# Shaping a nanobody around a leucine on an HPt domain

A leucine juts from a helix near the end of the target chain, surrounded by small neighbours: alanines, a glycine and a serine. That helix belongs to an HPt domain-containing protein from Fundidesulfovibrio magnetotacticus, and our binder is a nanobody. All structures and binding changes here are computed, with nothing measured in a lab.

Target sequence: MRERFRVAFGLPEESVDHLVATSRKAVAQGLARLAASCATGDRAALSHWSHSLKGSLLNAGLDDEALRARRIEELAASAPMDVLAGRVAILSLGLAAFLDGS

Starting nanobody: QVQLVEYGGGSVQAGGYLRLSCVASGSLSSLALVGWYRQAPGKERELVASIFSDGITDYADSVKGRFTISRDNAKNTVYLQMNSLKPEDTAVYYCAALSRSNLLRAYWGQGTQVTVSS

A model of the two together, with the target as the first chain:
């Protein structure tokens, strides 16, 4: 992710640090809202926050995680809630390293 | 609270196999999901396999068919059987887990080195 920002935009290291921190914050907030949507069983919120999180993940260069979010978005209206909650948990674990700053 | 310790890392030739263990100090039943990450030199950590408390599993495409995750609740242990190992599987392997009470915070092990030589 840091290299992508530096290469794609030609940014100084200080600006890259800021973009990485902003991306981490956006992903953490989106994930928290997605998890809350599972807990309440709110399918519209699941669709909304999975779509929003997918965008944040693509911007951060986390393509595999973005595909997982896209799949949640695709299933939000129809899949059993326990299947959706399981997919959210897998996405959460997959993002753990990014959110810890490793 | 929960501590995770990895065992079973080592060096093998390509085509070989290893089995990693992740032992939890607390009850494994308090964890919603346990998984294995790996981090190759100069790369970011990636989740390669995960297992739910009910035994349902998930795998990254890069390891499907070669790696198997399993759990033994009586031993508070999660295993990663790694078969048909390739040099690109060389990495530090970390056990990670989510508690049932907080899906946003992971517990991490210290890591165990796996080296696959051609």

Numbering runs sequentially along each chain, without an antibody scheme. The leucine is target Leu93, and the nanobody's Leu33, Tyr37, Leu47 and Leu98 gather around it. Further along the helix, binder Phe52 and Asp58 meet target Ile90, while binder Arg45 and Trp108 meet target Ala97.

## Round 1: Leu98Ile

In the Leu98Ile variant, predicted recognition of the target is poorer. The binder's Leu98, in CDR3, rests against target Ser92 and Leu93, but the isoleucine version cannot be placed reliably. Isoleucine is just as greasy and branches closer to the backbone, so shape may matter here.

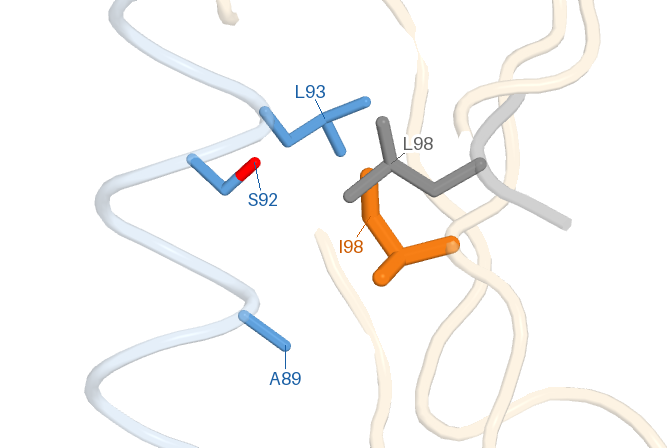
Leu98Ile beside target Ala89, Ser92 and Leu93, with the old side chain gray, the new one orange and target residues blue. Throughout, dashed lines are the polar contacts of just the one model drawn; a bond that most other predictions lack is treated as absent in the text.

## Round 2: Leu98Phe

The modelled interaction between the target and the Leu98Phe variant suffers. Again, no dependable arrangement emerges. A rigid ring may sit less comfortably than leucine against target Ser92 and Leu93.

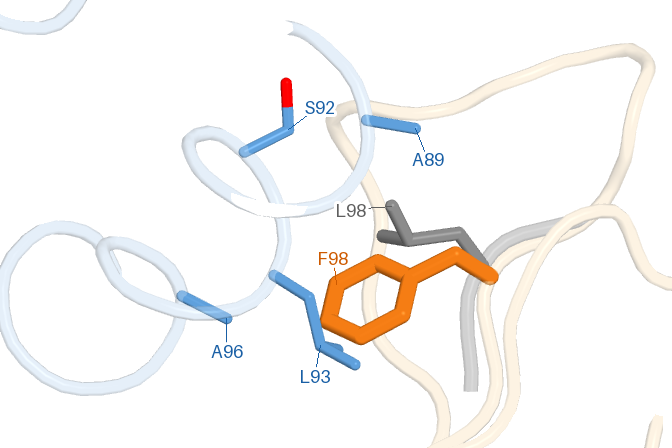
Leu98Phe laid onto the earlier design's pose, near target Ala89, Ser92, Leu93 and Ala96.

## Round 3: Leu98Pro and Leu104Arg

With Leu98Pro and Leu104Arg in place, the binder is predicted to underperform the best design so far, still the starting one. Its position on the target is uncertain. Proline constrains the backbone, and arginine brings charge to where binder Leu104 meets nonpolar target Leu31 and Ala32. Either could be responsible.

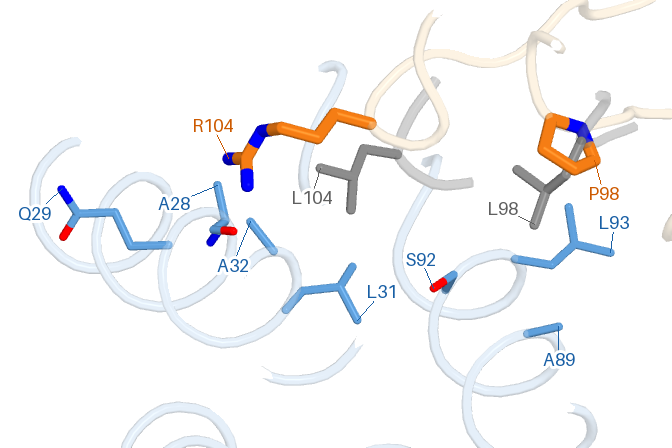
Leu98Pro and Leu104Arg laid onto the earlier design's pose, near target Leu31, Ala32, Ser92 and Leu93.

## Round 4: Ala32Ile

With Ala32Ile, computed binding comes out stronger than for the starting design, and the substitution is kept. Neither side chain at this CDR1 position makes steady contact with the target. However, the backbone of binder Leu103 gains a hydrogen bond to target Ser92, which suggests an indirect effect on how the loops settle.

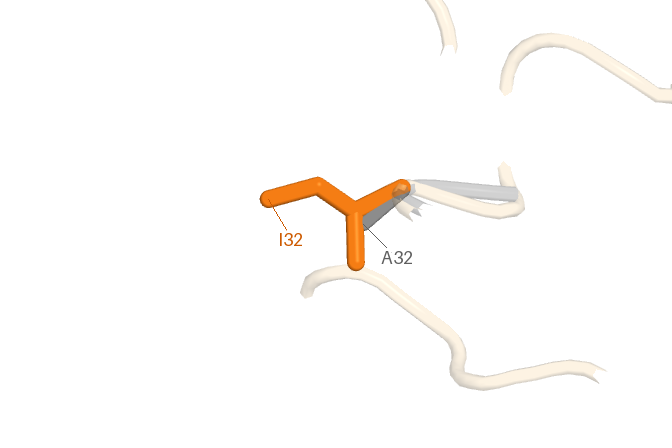
Ala32Ile, with no target residue close enough to be drawn.

## Round 5: Phe52Leu

Phe52Leu probably makes a better binder, by prediction, and is carried forward. The CDR2 phenylalanine lies across target Gly86, Ala89 and Ile90, while leucine holds only Gly86 in this model. Elsewhere, binder Ile32 reaches target Ala89 and binder Asp58 forms a salt bridge with target Arg68, though binder Tyr37 loses its hydrogen bond to the target's Ala96 backbone. Removing the ring may let its neighbours move closer.

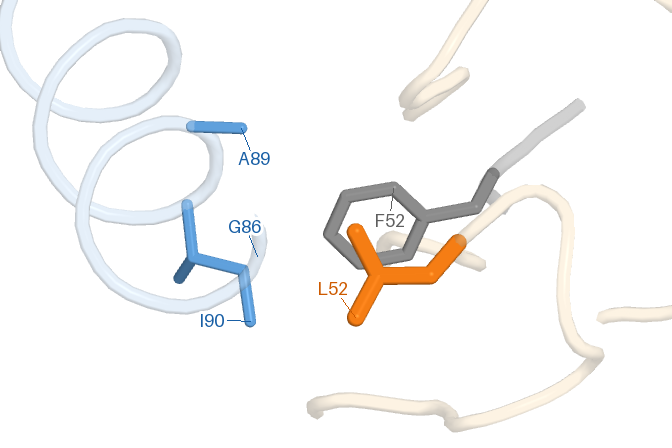
Phe52Leu beside target Gly86, Ala89 and Ile90.

## Round 6: Leu33Trp and Asp58Leu

Predicted binding after Leu33Trp and Asp58Leu deteriorates sharply, and no trustworthy complex emerges. Tryptophan may crowd target Ala89, Ile90 and Leu93, which the binder's CDR1 Leu33 touches. Leucine at 58 also cannot pair with the charge of target Arg68. The two effects cannot be separated.

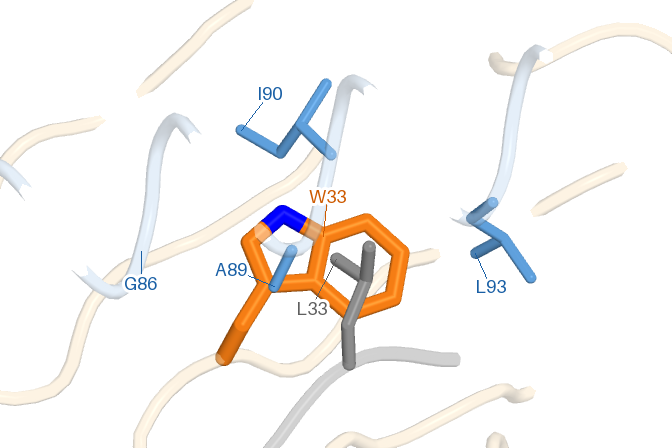
Leu33Trp beside target Gly86, Ala89, Ile90 and Leu93.

## Round 7: Leu52Met and Ala106Phe

In the variant with Leu52Met and Ala106Phe, modelled recognition is far poorer. Methionine keeps the contact with target Gly86. In CDR3, binder Ala106 only grazes target Leu93 and Ala96, whereas phenylalanine presses on both and adds Ser92 and Leu99. These broader contacts do not explain the loss, and neither substitution is tested alone.

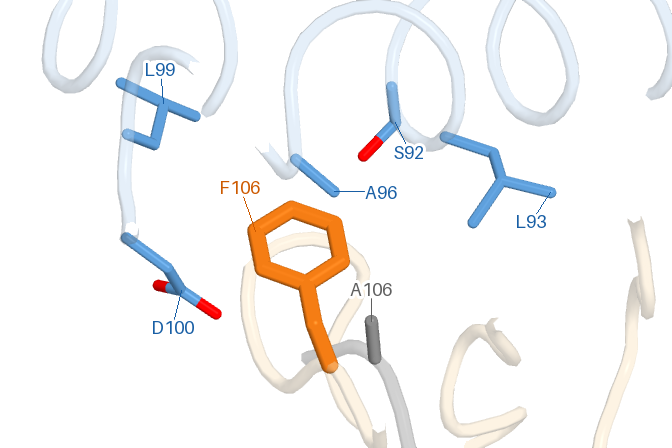
Ala106Phe beside target Ser92, Leu93, Ala96, Leu99 and Asp100.

## Round 8: Leu103Gln

The predicted interaction with the Leu103Gln variant suffers badly, leaving the binder without a reliable placement. This CDR3 residue bonds to target Ser92 through its backbone, which glutamine could also do. Perhaps a polar side chain is unwelcome near target Ala35 and Val88, or it unsettles the loop.

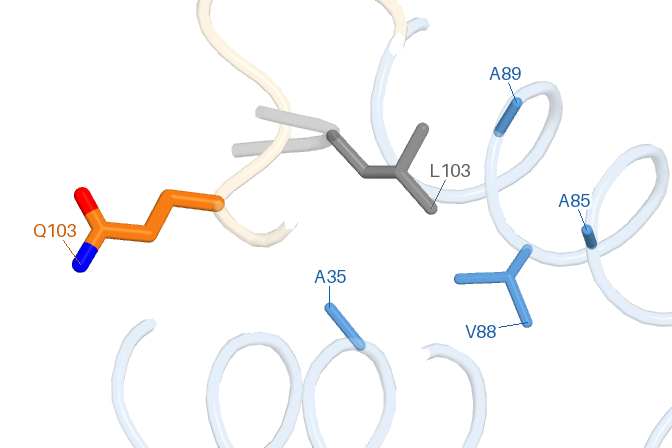
Leu103Gln laid onto the earlier design's pose, near target Ala35, Ala85, Val88 and Ala89.

## Round 9: Leu98Trp

With Leu98Trp in place, the binder is expected to fall far short of the best design so far. Binder Leu98 by now touches target Ala89 as well as Ser92 and Leu93, while the tryptophan version finds no convincing fit. Its double ring plausibly disrupts a spot that suits leucine's shape.

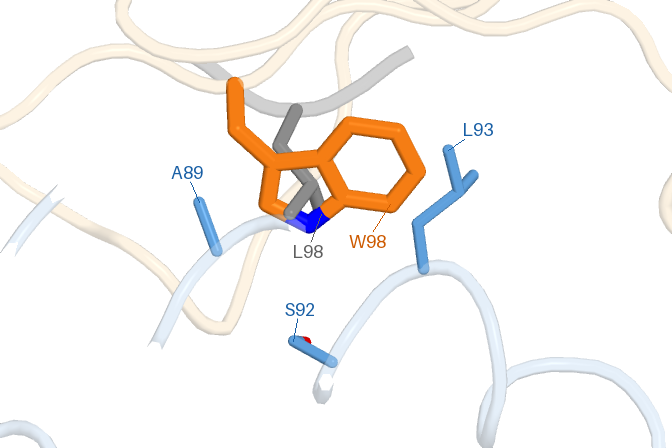
Leu98Trp beside target Ala89, Ser92 and Leu93.

## Round 10: Leu33Ala and Arg100His

With Leu33Ala and Arg100His, computed binding comes out stronger than for the best design so far. Both join Ile32 and Leu52. Alanine gives up leucine's contact with target Ile90 and only brushes Ala89 and Leu93. Binder position 100, in CDR3, has no steady contact before or after.

Binder Tyr37 regains its hydrogen bond to the target's Ala96 backbone and binder Glu44 bonds to the target's Met1 backbone, while binder Leu98 leaves target Ala89. The nanobody may be reseating itself, but neither substitution can claim the gain alone.

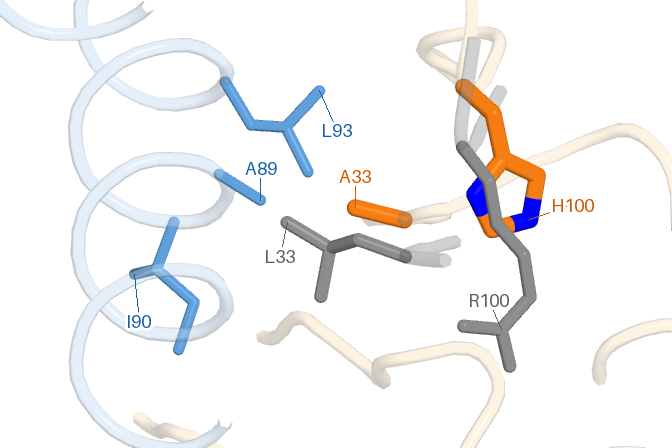
Leu33Ala and Arg100His, with target Ala89, Ile90 and Leu93.

## Round 11: Val34Thr

Val34Thr is probably a neutral change for predicted binding, so valine stays. Both side chains at this CDR1 position merely skim target Leu93. Threonine has nearly the same shape, and its hydroxyl appears to be tolerated.

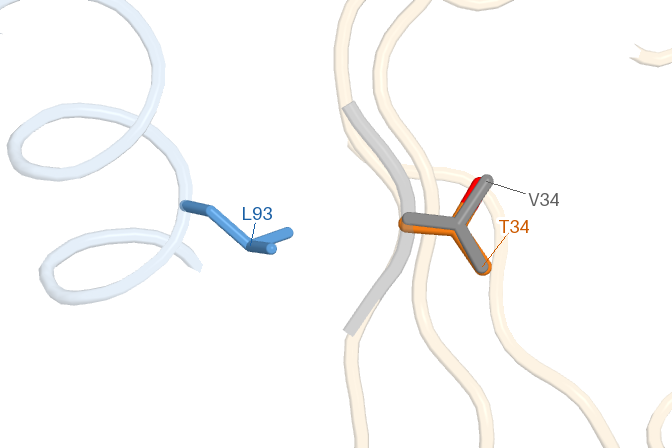
Val34Thr near target Leu93.

## Round 12: Val34Asp

Modelled binding after Val34Asp deteriorates. The faint touch on target Leu93 persists, but binder Ile32 loses target Ala89 and binder Leu104 loses target Ala32. Since threonine is accepted, the trouble may be a full charge beside a nonpolar interface.

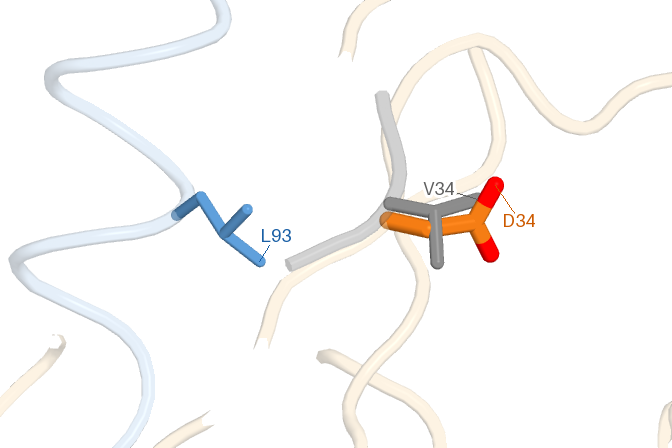
Val34Asp near target Leu93.

## Round 13: Asp58Trp

In the Asp58Trp variant, predicted recognition is much poorer. The CDR2 aspartate pairs with target Arg68 and touches Ile90. Tryptophan lies against both but cannot form the salt bridge. Lost charge, added bulk or both could account for the drop.

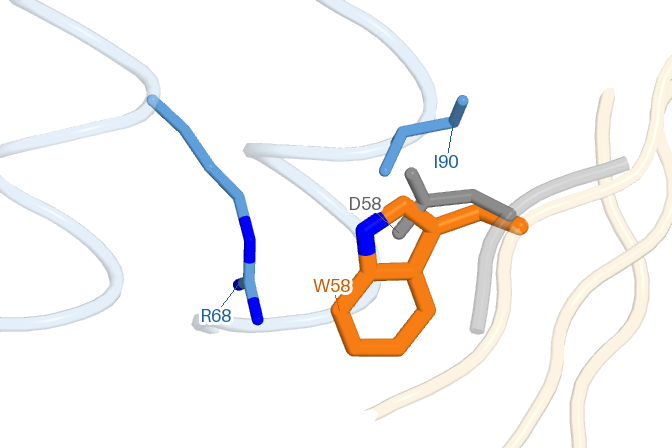
Asp58Trp beside target Arg68 and Ile90.

## Round 14: Leu98Arg

The computed interaction with the Leu98Arg variant suffers. Arginine keeps leucine's contacts with target Ser92 and Leu93, reaches Ala96, and hydrogen bonds to both the side chain and backbone of Ser92. Binder Leu103 also picks up target Ala35. The contacts alone do not explain the result, though burying a charge may cost more than they repay.

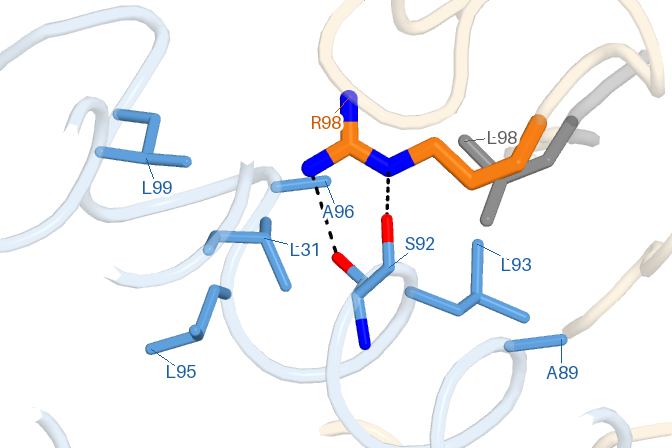
Leu98Arg among target Leu31, Ala89, Ser92, Leu93, Leu95, Ala96 and Leu99.

## Round 15: Leu103Pro

With Leu103Pro in place, the binder is predicted to match the best design so far, and leucine is retained. The backbone hydrogen bond to target Ser92 survives, although binder Ile32 loses target Ala89. Set beside the glutamine result, this suggests that nonpolar character matters more here than exact shape.

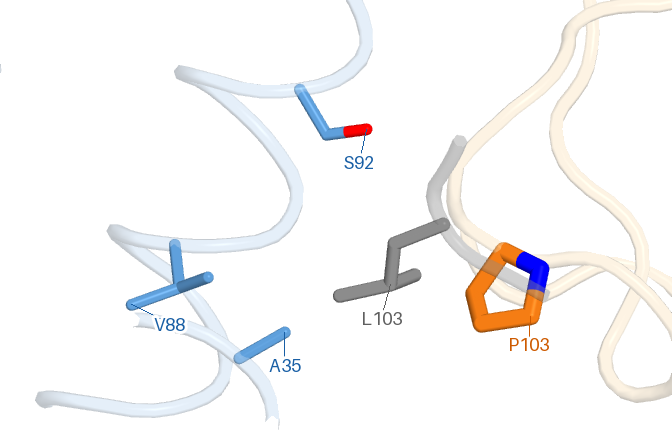
Leu103Pro near target Ala35, Val88 and Ser92.

## Round 16: Val34Ala

With Val34Ala, modelled binding comes out about equal to the best design so far, which stays unchanged. Alanine, like valine, makes only glancing contact with target Leu93, so valine's extra bulk seems to contribute little.

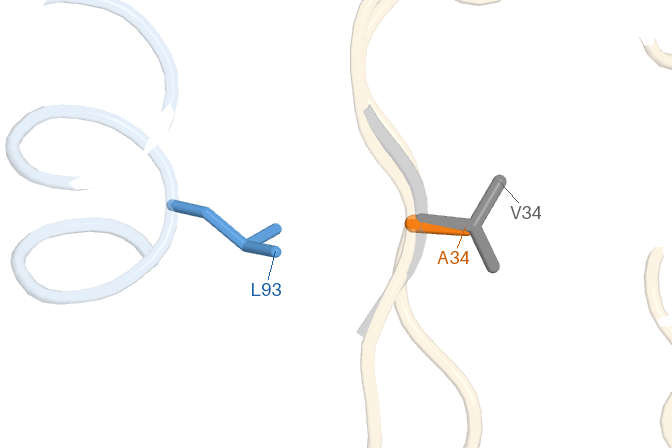
Val34Ala near target Leu93.

## Round 17: Ile32Val and Leu104Ala

Ile32Val with Leu104Ala is probably neutral for predicted binding, and the pair is not adopted. Valine loosens the contact with target Ala89, and alanine trades target Leu31 and Ala32 for Ala28. Binder Trp108 comes to rest against target Asp100, while binder Tyr37 no longer lies against target Gly94 and the salt bridge from binder Asp58 to target Arg68 disappears. That bridge is apparently dispensable in this arrangement.

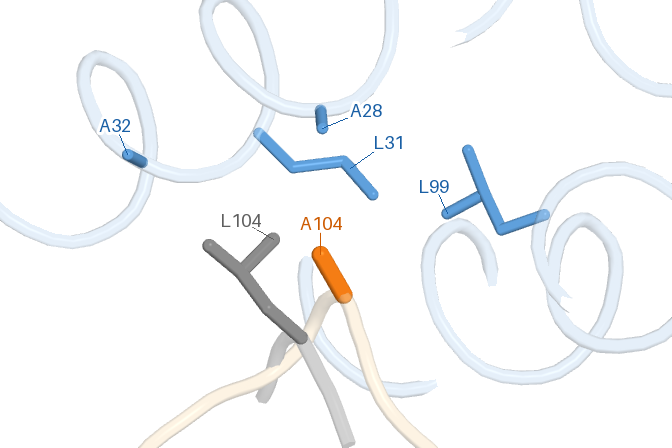
Leu104Ala near target Ala28, Leu31, Ala32 and Leu99.

## The resulting design

The best design overall comes from round 10 and carries Ala32Ile, Leu33Ala, Phe52Leu and Arg100His. It is predicted to bind far better than the starting nanobody, with moderate confidence in the modelled interface.

Final nanobody: QVQLVEYGGGSVQAGGYLRLSCVASGSLSSLIAVGWYRQAPGKERELVASILSDGITDYADSVKGRFTISRDNAKNTVYLQMNSLKPEDTAVYYCAALSHSNLLRAYWGQGTQVTVSS

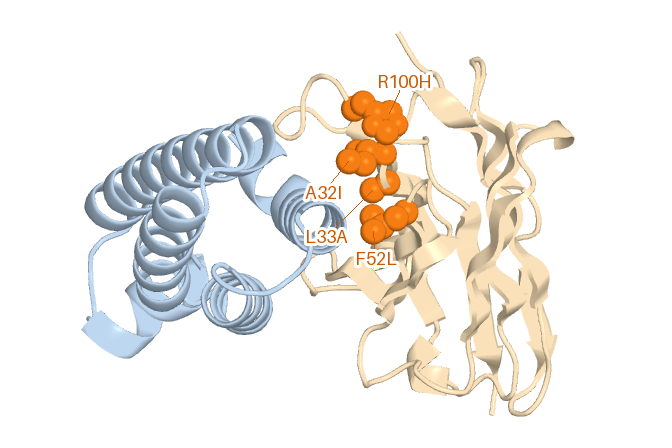
The whole final complex, with the target pale blue, the binder pale orange and side chains that differ from the start as orange spheres.

## What this target wants

The predictions favor a mostly nonpolar surface along the target helix from Gly86 to Ala97. The binder's framework carries much of the contact, although it is never varied here. Its Tyr37 hydrogen bonds to the helix backbone and, with Leu47, covers target Leu93 and Gly94. Binder Arg45 and Trp108 meet target Ala97, and binder Glu44 reaches the target's Met1 backbone.

In the binder's loops, the models favor leucine at 98 over every replacement tried, leucine over phenylalanine at 52, and isoleucine over alanine at 32. They also favor aspartate at 58 facing target Arg68, a nonpolar residue at 103 with its backbone bonded to target Ser92, and a small uncharged residue at 34. Alanine at 33 and histidine at 100 are supported only as a pair, and leucine at 104 can give way to alanine, at least alongside Ile32Val.

The predictions argue against charge at binder positions 34 and 98, glutamine at 103, and large rings at 58 and 98. Rings at 33 and 106 are suspect too, though each is tried only alongside another substitution. On this helix, extra contacts alone are a poor guide to predicted binding.